The surface this binder covers on CML7, a probable calcium-binding protein from flowering plants, is made mostly of helices and the loops between them. It mixes hydrophobic side chains, including leucines and phenylalanines, with many glutamates.

Target sequence: MGGKELSEEQVASMREAFSLFDTDGDGRIAPSELGVLMRSLGGNPTQAQLRDIAAQEKLTAPFDFPRFLDLMRAHLRPEPFDRPLRDAFRVLDKDASGTVSVADLRHVLTSIGEKLEPHEFDEWIREVDVAPDGTIRYDDFIRRIVAK

The starting design, a 64-residue minibinder with two helices: SEVESYFAQLRIFERLDRRVRAAERAAGSGVSRGLLRQIKWIVEGWIIYLSIQNMLARERRAAQ

In silico complex, binder last:
């Protein structure tokens, strides 16, 4: 029972993610970066899971791209994301309108935890299709994420 | 706690978002703009999700 087969598109995405973190261009990435690499590809591993992977794979030195592909085939488990995200938007969409206001989203993203700075939110929202009344149709947003 | 768990995850994705945006600005990083946008959309979706979950967890704690 092998790991998952990877499509050409998946391999391309994995190469781009690898390149993002190979900042010195030597073709190797530190084991400590594995978690963020997996997250860039749709996974969300816990620290316990990352420790288990490192132990199982004896991952003690920087790894190259072929090794990274093997790690992803064996261990990447993308979480289903569209349904949880839609349900979260529904919490904000109390009228079941299919929309959320930019103001409500701004409040959540800039007021809670180690929040986005206001200018960071402004940059993000510039790329989103906002209706004239200040609302976002979140199914359109979610479709972009899951489509590719 | 639940609140702390969502907060910890949120911090990780916020740092990743900043890395992706920095790579986007750097131009010529060897990462295609189309694929970089895909990574950005995934990361931002997680940030929204985790922010809302953190908010809900905080509301539950405050109500006890």
């Amino acid at each position: 029972m092998g790991g998952k087969e990877l499509s050409e598109e998946q391999v391309a995405s994995m190469r781009e993610a690898f390149s993002l973190f190979d900042t010195d261009g030597d073709g190797r990435i530190a084991p400590s970066e594995l978690g963020v690499l997996m997250r860039s590809l749709g996974g969300n591993p816990t620290q316990a899971q990352l420790r288990d992977i490192a132990a199982q794979e004896k991952l003690t030195a920087p790894f190259d791209f072929p090794r990274f592909l093997d790690l992803m085939r064996a261990h990447l488990r993308p979480e289903p994301f569209d349904r949880p995200l839609r349900d979260a938007f529904r919490v904000l969409d109390k009228d079941a309108s299919g929309t959320v206001s930019v103001a409500d989203l701004r409040h959540v993203l800039t007021s809670i935890g180690e929040k986005l700075e206001p200018h960071e939110f402004d940059e993000w929202i510039r790329e989103v299709d906002v209706a004239p009344d200040g609302t976002i149709r979140y199914d359109d947003f979610i479709r972009r994420i899951v489509a590719k | 706690s639940e609140v702390e768990s969502y907060f910890a995850q949120l911090r990780i994705f916020e740092r990743l978002d900043r890395r992706v945006r920095a790579a986007e600005r750097a131009a010529g990083s060897g990462v295609s703009r189309g694929l970089l946008r895909q990574i950005k959309w995934i990361v931002e979706g997680w940030i929204i999700y985790l922010s809302i979950q953190n908010m809900l967890a905080r509301e539950r704690r405050a109500a006890q």

All structures and binding outcomes here were computed, and none was measured in an assay. Each trial made one or more swaps in the parent sequence, the best binder up to that point.

The first trial, E14I in helix 1, gave a far better predicted binder. Glu14 had rested against the target's Glu114, while isoleucine lay along the target loop from Glu114 through Lys115 to Leu116. Removing an acid from beside another acid, and adding nonpolar packing, probably both helped. The swap entered the parent sequence.

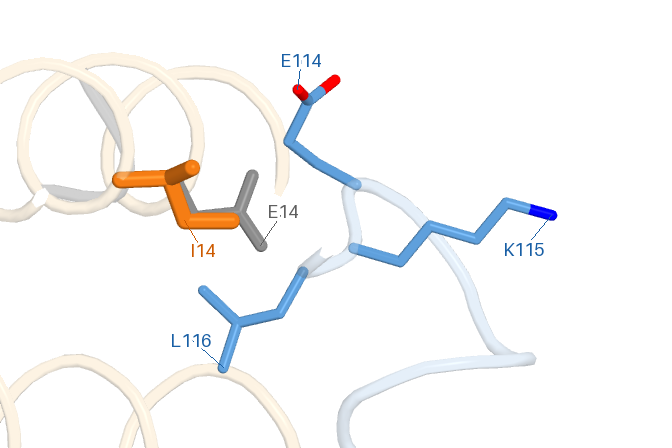
E14I, with the old side chain in gray, the new one in orange, and target residues Glu114, Lys115 and Leu116 in blue. Here and below, any dashes link polar atoms that lie close in one sampled model; the discussion ignores those that don't recur across predictions.

I12R, also in helix 1, made the design far less likely to bind, by the model. Ile12 had touched the target's Arg39, whereas arginine met target Val36 and hydrogen-bonded to the backbone of target Ser32. These contacts do not readily explain so large a drop.

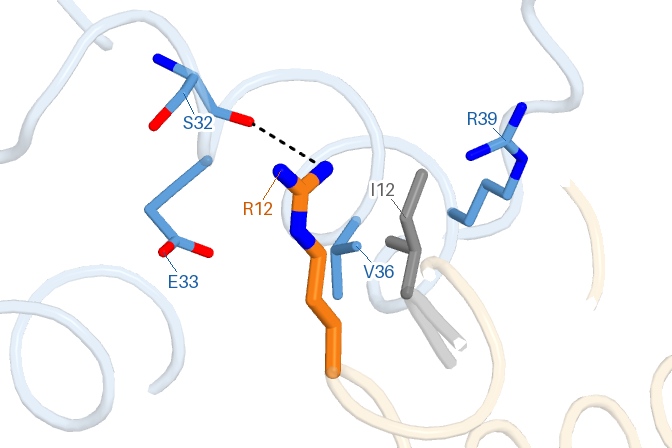
I12R beside target Ser32, Glu33, Val36 and Arg39.

With R19I+W41Q+I42N, the design became a much poorer predicted binder. In the parent sequence, Arg19 had contacted target Leu20 and Phe21, and Trp41 had leaned on target Arg144. The variant could not be placed reliably, so its contacts were unknown and no single swap could be blamed.

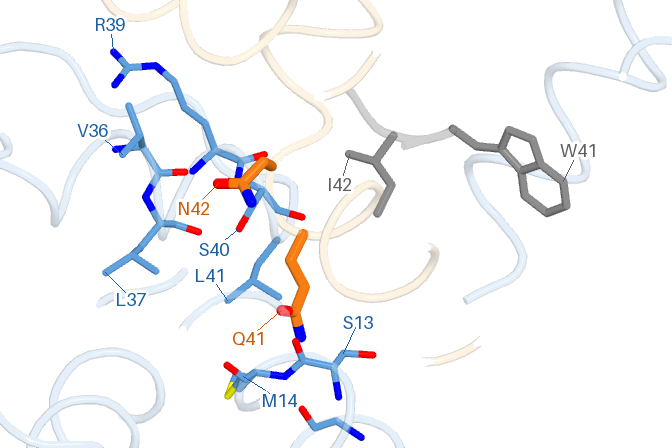
W41Q and I42N, overlaid on the parent's pose, near target Arg39, Ser40 and Leu41.

R37P left the design far less likely to bind, by the model. Arg37 had only grazed target Glu127, yet the variant had no dependable bound position. Proline lacks the backbone hydrogen that a helix needs for its hydrogen bonds, so it probably disrupted helix 2.

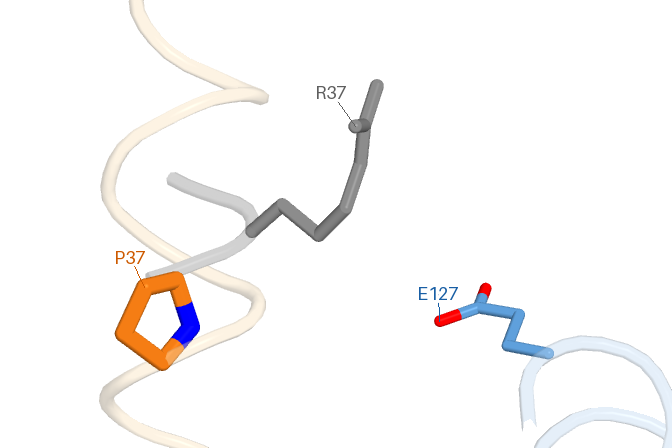
R37P, overlaid on the parent's pose, near target Glu127.

Next, I12R+V31R+K40R produced a better predicted binder. Arg12 made the same contacts as when tried alone, plus a salt bridge to target Glu33. In helix 2, Arg31 reached target Glu8 where valine had lacked a steady partner, and Arg40 kept lysine's bridge to target Glu127. Added positive charge plausibly suited these acids, though the credit could not be divided. All three swaps were carried forward.

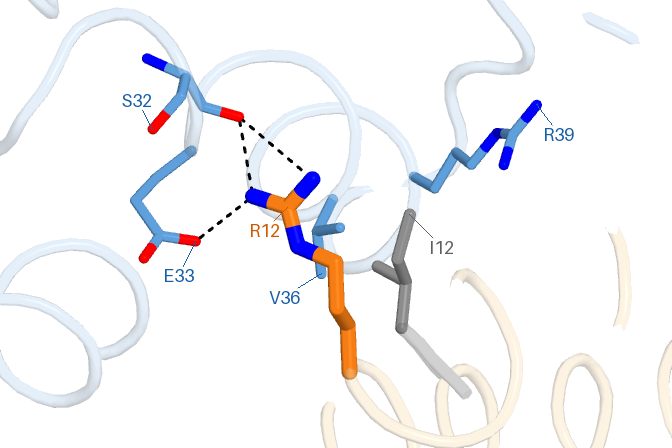
I12R from the triple swap, with target Ser32, Glu33, Val36 and Arg39.

Q9E+L10H was about as likely to bind as the parent sequence, by the model. Glu9 turned a hydrogen bond with target Arg39 into a salt bridge, and His10 sat against target Glu114 as leucine had. Both helix 1 positions retained their partners, which may explain the tie. Neither swap was kept.

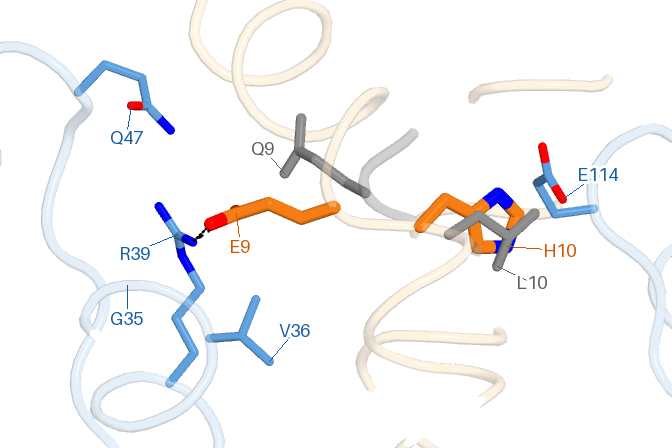
Q9E and L10H with target Val36, Arg39 and Glu114.

F13S+R40D+I42V yielded a far poorer predicted binder, with no trustworthy placement. It removed the ring that had covered target Val36 and Arg39, shortened a side chain touching target Ser40, and put an acid where Arg40 had paired with target Glu127. Lost packing and charge repulsion were both plausible causes.

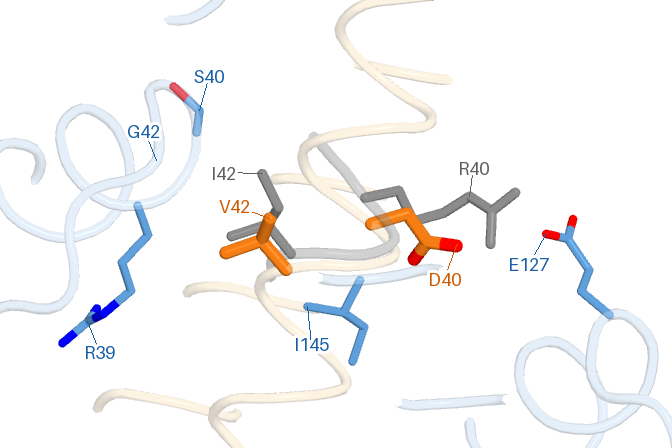
I42V and R40D near target Arg39, Ser40 and Glu127.

After R19S+I39R, the design was much less likely to bind, by the model. Arg19 had touched target Thr23, and Ile39 had fitted against target Glu16 and Ala17. A long, charged arginine may have been hard to accommodate there, but no reliable complex emerged to show it.

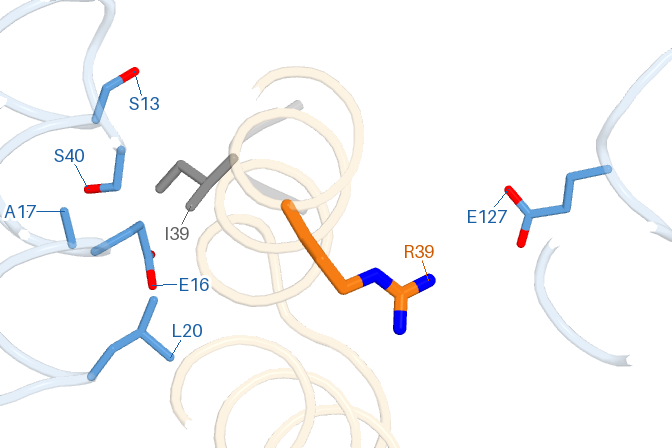
I39R, overlaid on the parent's pose, near target Glu16, Ala17 and Leu20.

The I14V+V20M+R31N trial gave a far poorer predicted binder. The shorter Val14 still touched target Glu114 but lost Lys115 and Leu116, and Asn31 gave up the salt bridge to target Glu8. Met20 met target Leu20 as valine had. The lost contacts were the likelier causes, though none was tested alone.

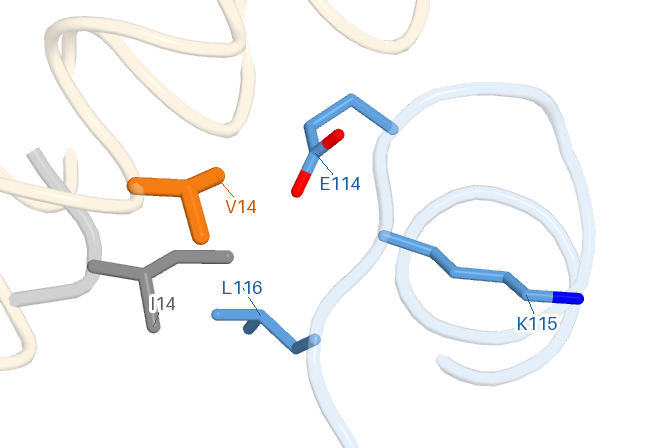
I14V against target Glu114, Lys115 and Leu116.

By the model, F7E+S32R made the design more likely to bind. In helix 2, Arg32 replaced serine's hydrogen bond to target Glu16 with a salt bridge and packing. Glu7 lost phenylalanine's contact with target Gly113 and sat near the like charge of target Glu114, although the binder's Arg11 gained a bridge to that residue. The new charge pairs may have outweighed the repulsion. Both swaps joined the parent sequence.

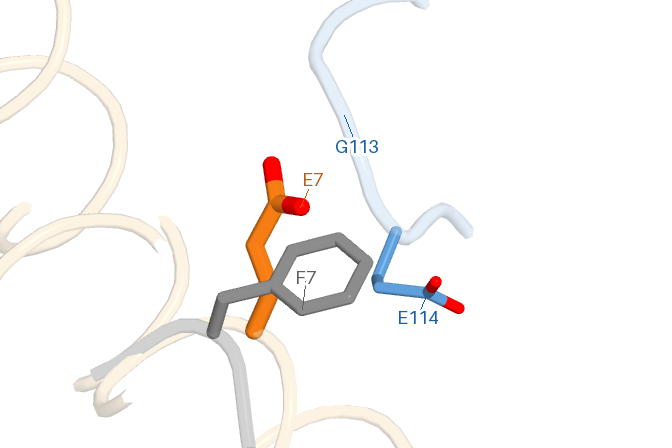
F7E beside target Gly113 and Glu114.

Q38W resulted in neither a better nor a poorer predicted binder. Gln38 in helix 2 had only brushed target Arg144 and Ile145. Tryptophan hydrogen-bonded to the backbone of Ile145 and lay against target Lys148, but these contacts at the chain's end brought no clear benefit, and the swap was dropped.

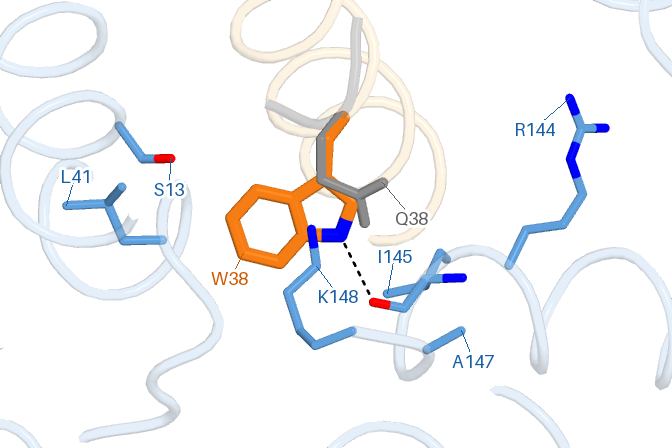
Q38W near target Arg144, Ile145 and Lys148.

L35M left the design about as likely to bind, by the model. Methionine kept leucine's contacts with target Ala12 and Ser13 and lost the one with Glu16. This helix 2 site seemed to accept either nonpolar side chain, and leucine stayed.

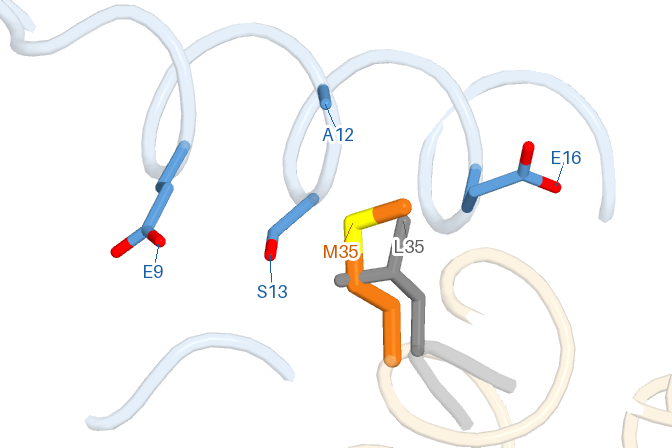
L35M with target Ala12, Ser13 and Glu16.

E44I+W46L+N54L, all in helix 2, made a poorer predicted binder. Ile44 added target Phe141 to an existing contact with Trp124, and position 54 remained peripheral. Leu46 still touched target Arg39 and Phe81, but lost tryptophan's hydrogen bond to the Arg39 backbone and its contact with target Asn44. Those losses may have outweighed the added packing.

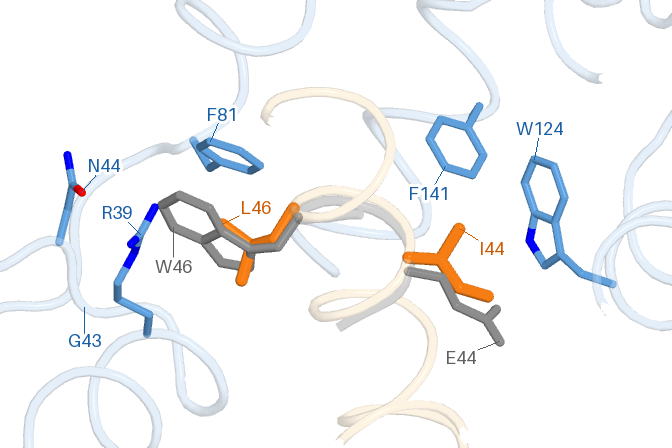
W46L and E44I among target Arg39, Asn44, Phe81, Trp124 and Phe141.

With L10E+I39V, the design was less likely to bind, by the model. Glu10 scarcely reached target Glu114, where leucine had rested, and Val39 lost isoleucine's contacts with target Glu16 and Ala17. Either like-charge repulsion or the shorter side chain could have been responsible.

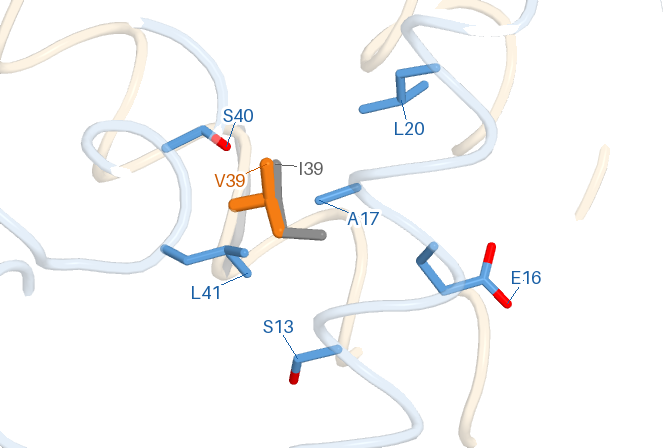
I39V near target Glu16, Ala17, Leu20 and Ser40.

W46L+S51Y came out as a poorer predicted binder. Ser51 had made little contact, while tyrosine lay against target Val108, Leu109 and Glu114 and hydrogen-bonded to the nearby target backbone. Leu46, however, again lost the hydrogen bond to target Arg39 and the contact with Asn44. That both W46L variants fell back suggested the tryptophan mattered, although neither isolated it.

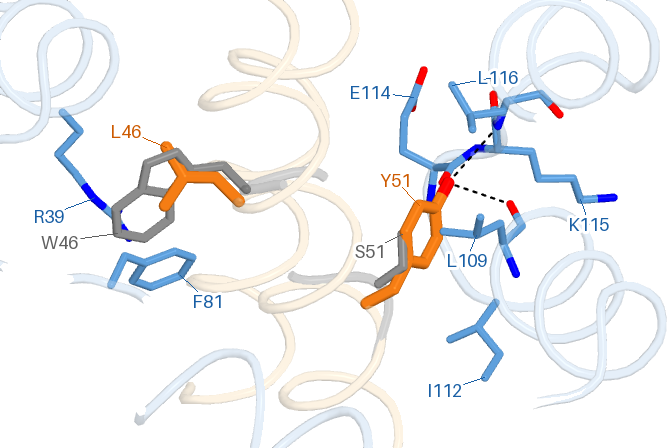
S51Y and W46L with target Arg39, Phe81, Leu109 and Glu114.

R21V+R32P+R40L was far less likely to bind, by the model, and its position on the target was uncertain. The replaced arginines had formed salt bridges with target Glu123, Glu16 and Glu127, respectively. Losing those pairs probably hurt, and proline may also have disturbed helix 2.

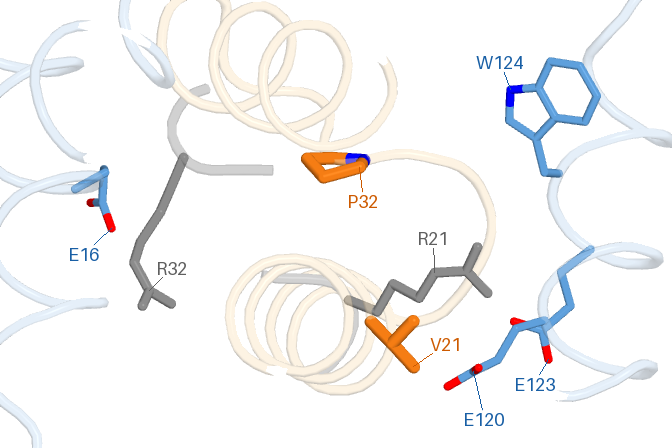
R21V and R32P, overlaid on the parent's pose, near target Glu16, Glu120 and Glu123.

The best design overall carried F7E+I12R+E14I+V31R+S32R+K40R. It was a far better predicted binder than the start, with a confidently modelled interface.

Final sequence: SEVESYEAQLRRFIRLDRRVRAAERAAGSGRRRGLLRQIRWIVEGWIIYLSIQNMLARERRAAQ

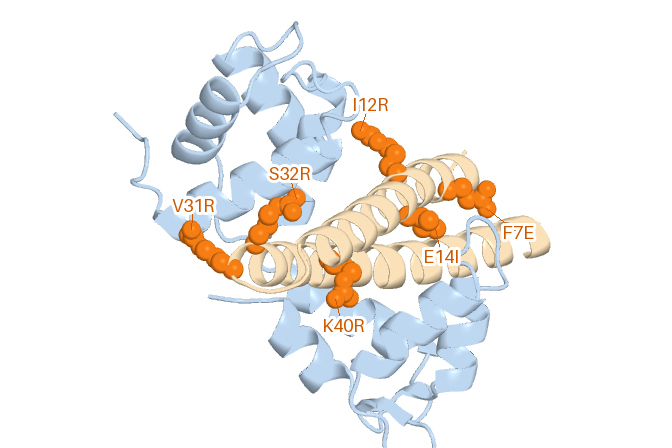
The final complex, with the target in pale blue, the binder in pale orange, and side chains that differ from the start as orange spheres.

For this target, the predictions favor hydrophobic packing flanked by positive charge. In helix 2, Ile48, Tyr49 and Ile52 covered nonpolar target residues including Leu85, Phe89 and Leu92, though no trial varied them. The clearest single preference was for isoleucine over glutamate at binder position 14. Combined swaps also pointed to keeping an aromatic ring at 13, isoleucine at 39, and tryptophan, which both packs and hydrogen-bonds, at 46.

Around that core, the favored design had arginines at 12, 21, 32 and 40 paired with target glutamates. Context mattered, since Arg12 was harmful alone and was kept only alongside Arg31 and Arg40. Positions 9, 35 and 38 tolerated the alternatives tried. The predictions argue against proline within helix 2 and, less directly, against shrinking well-packed side chains or removing the arginines that face the target's acids.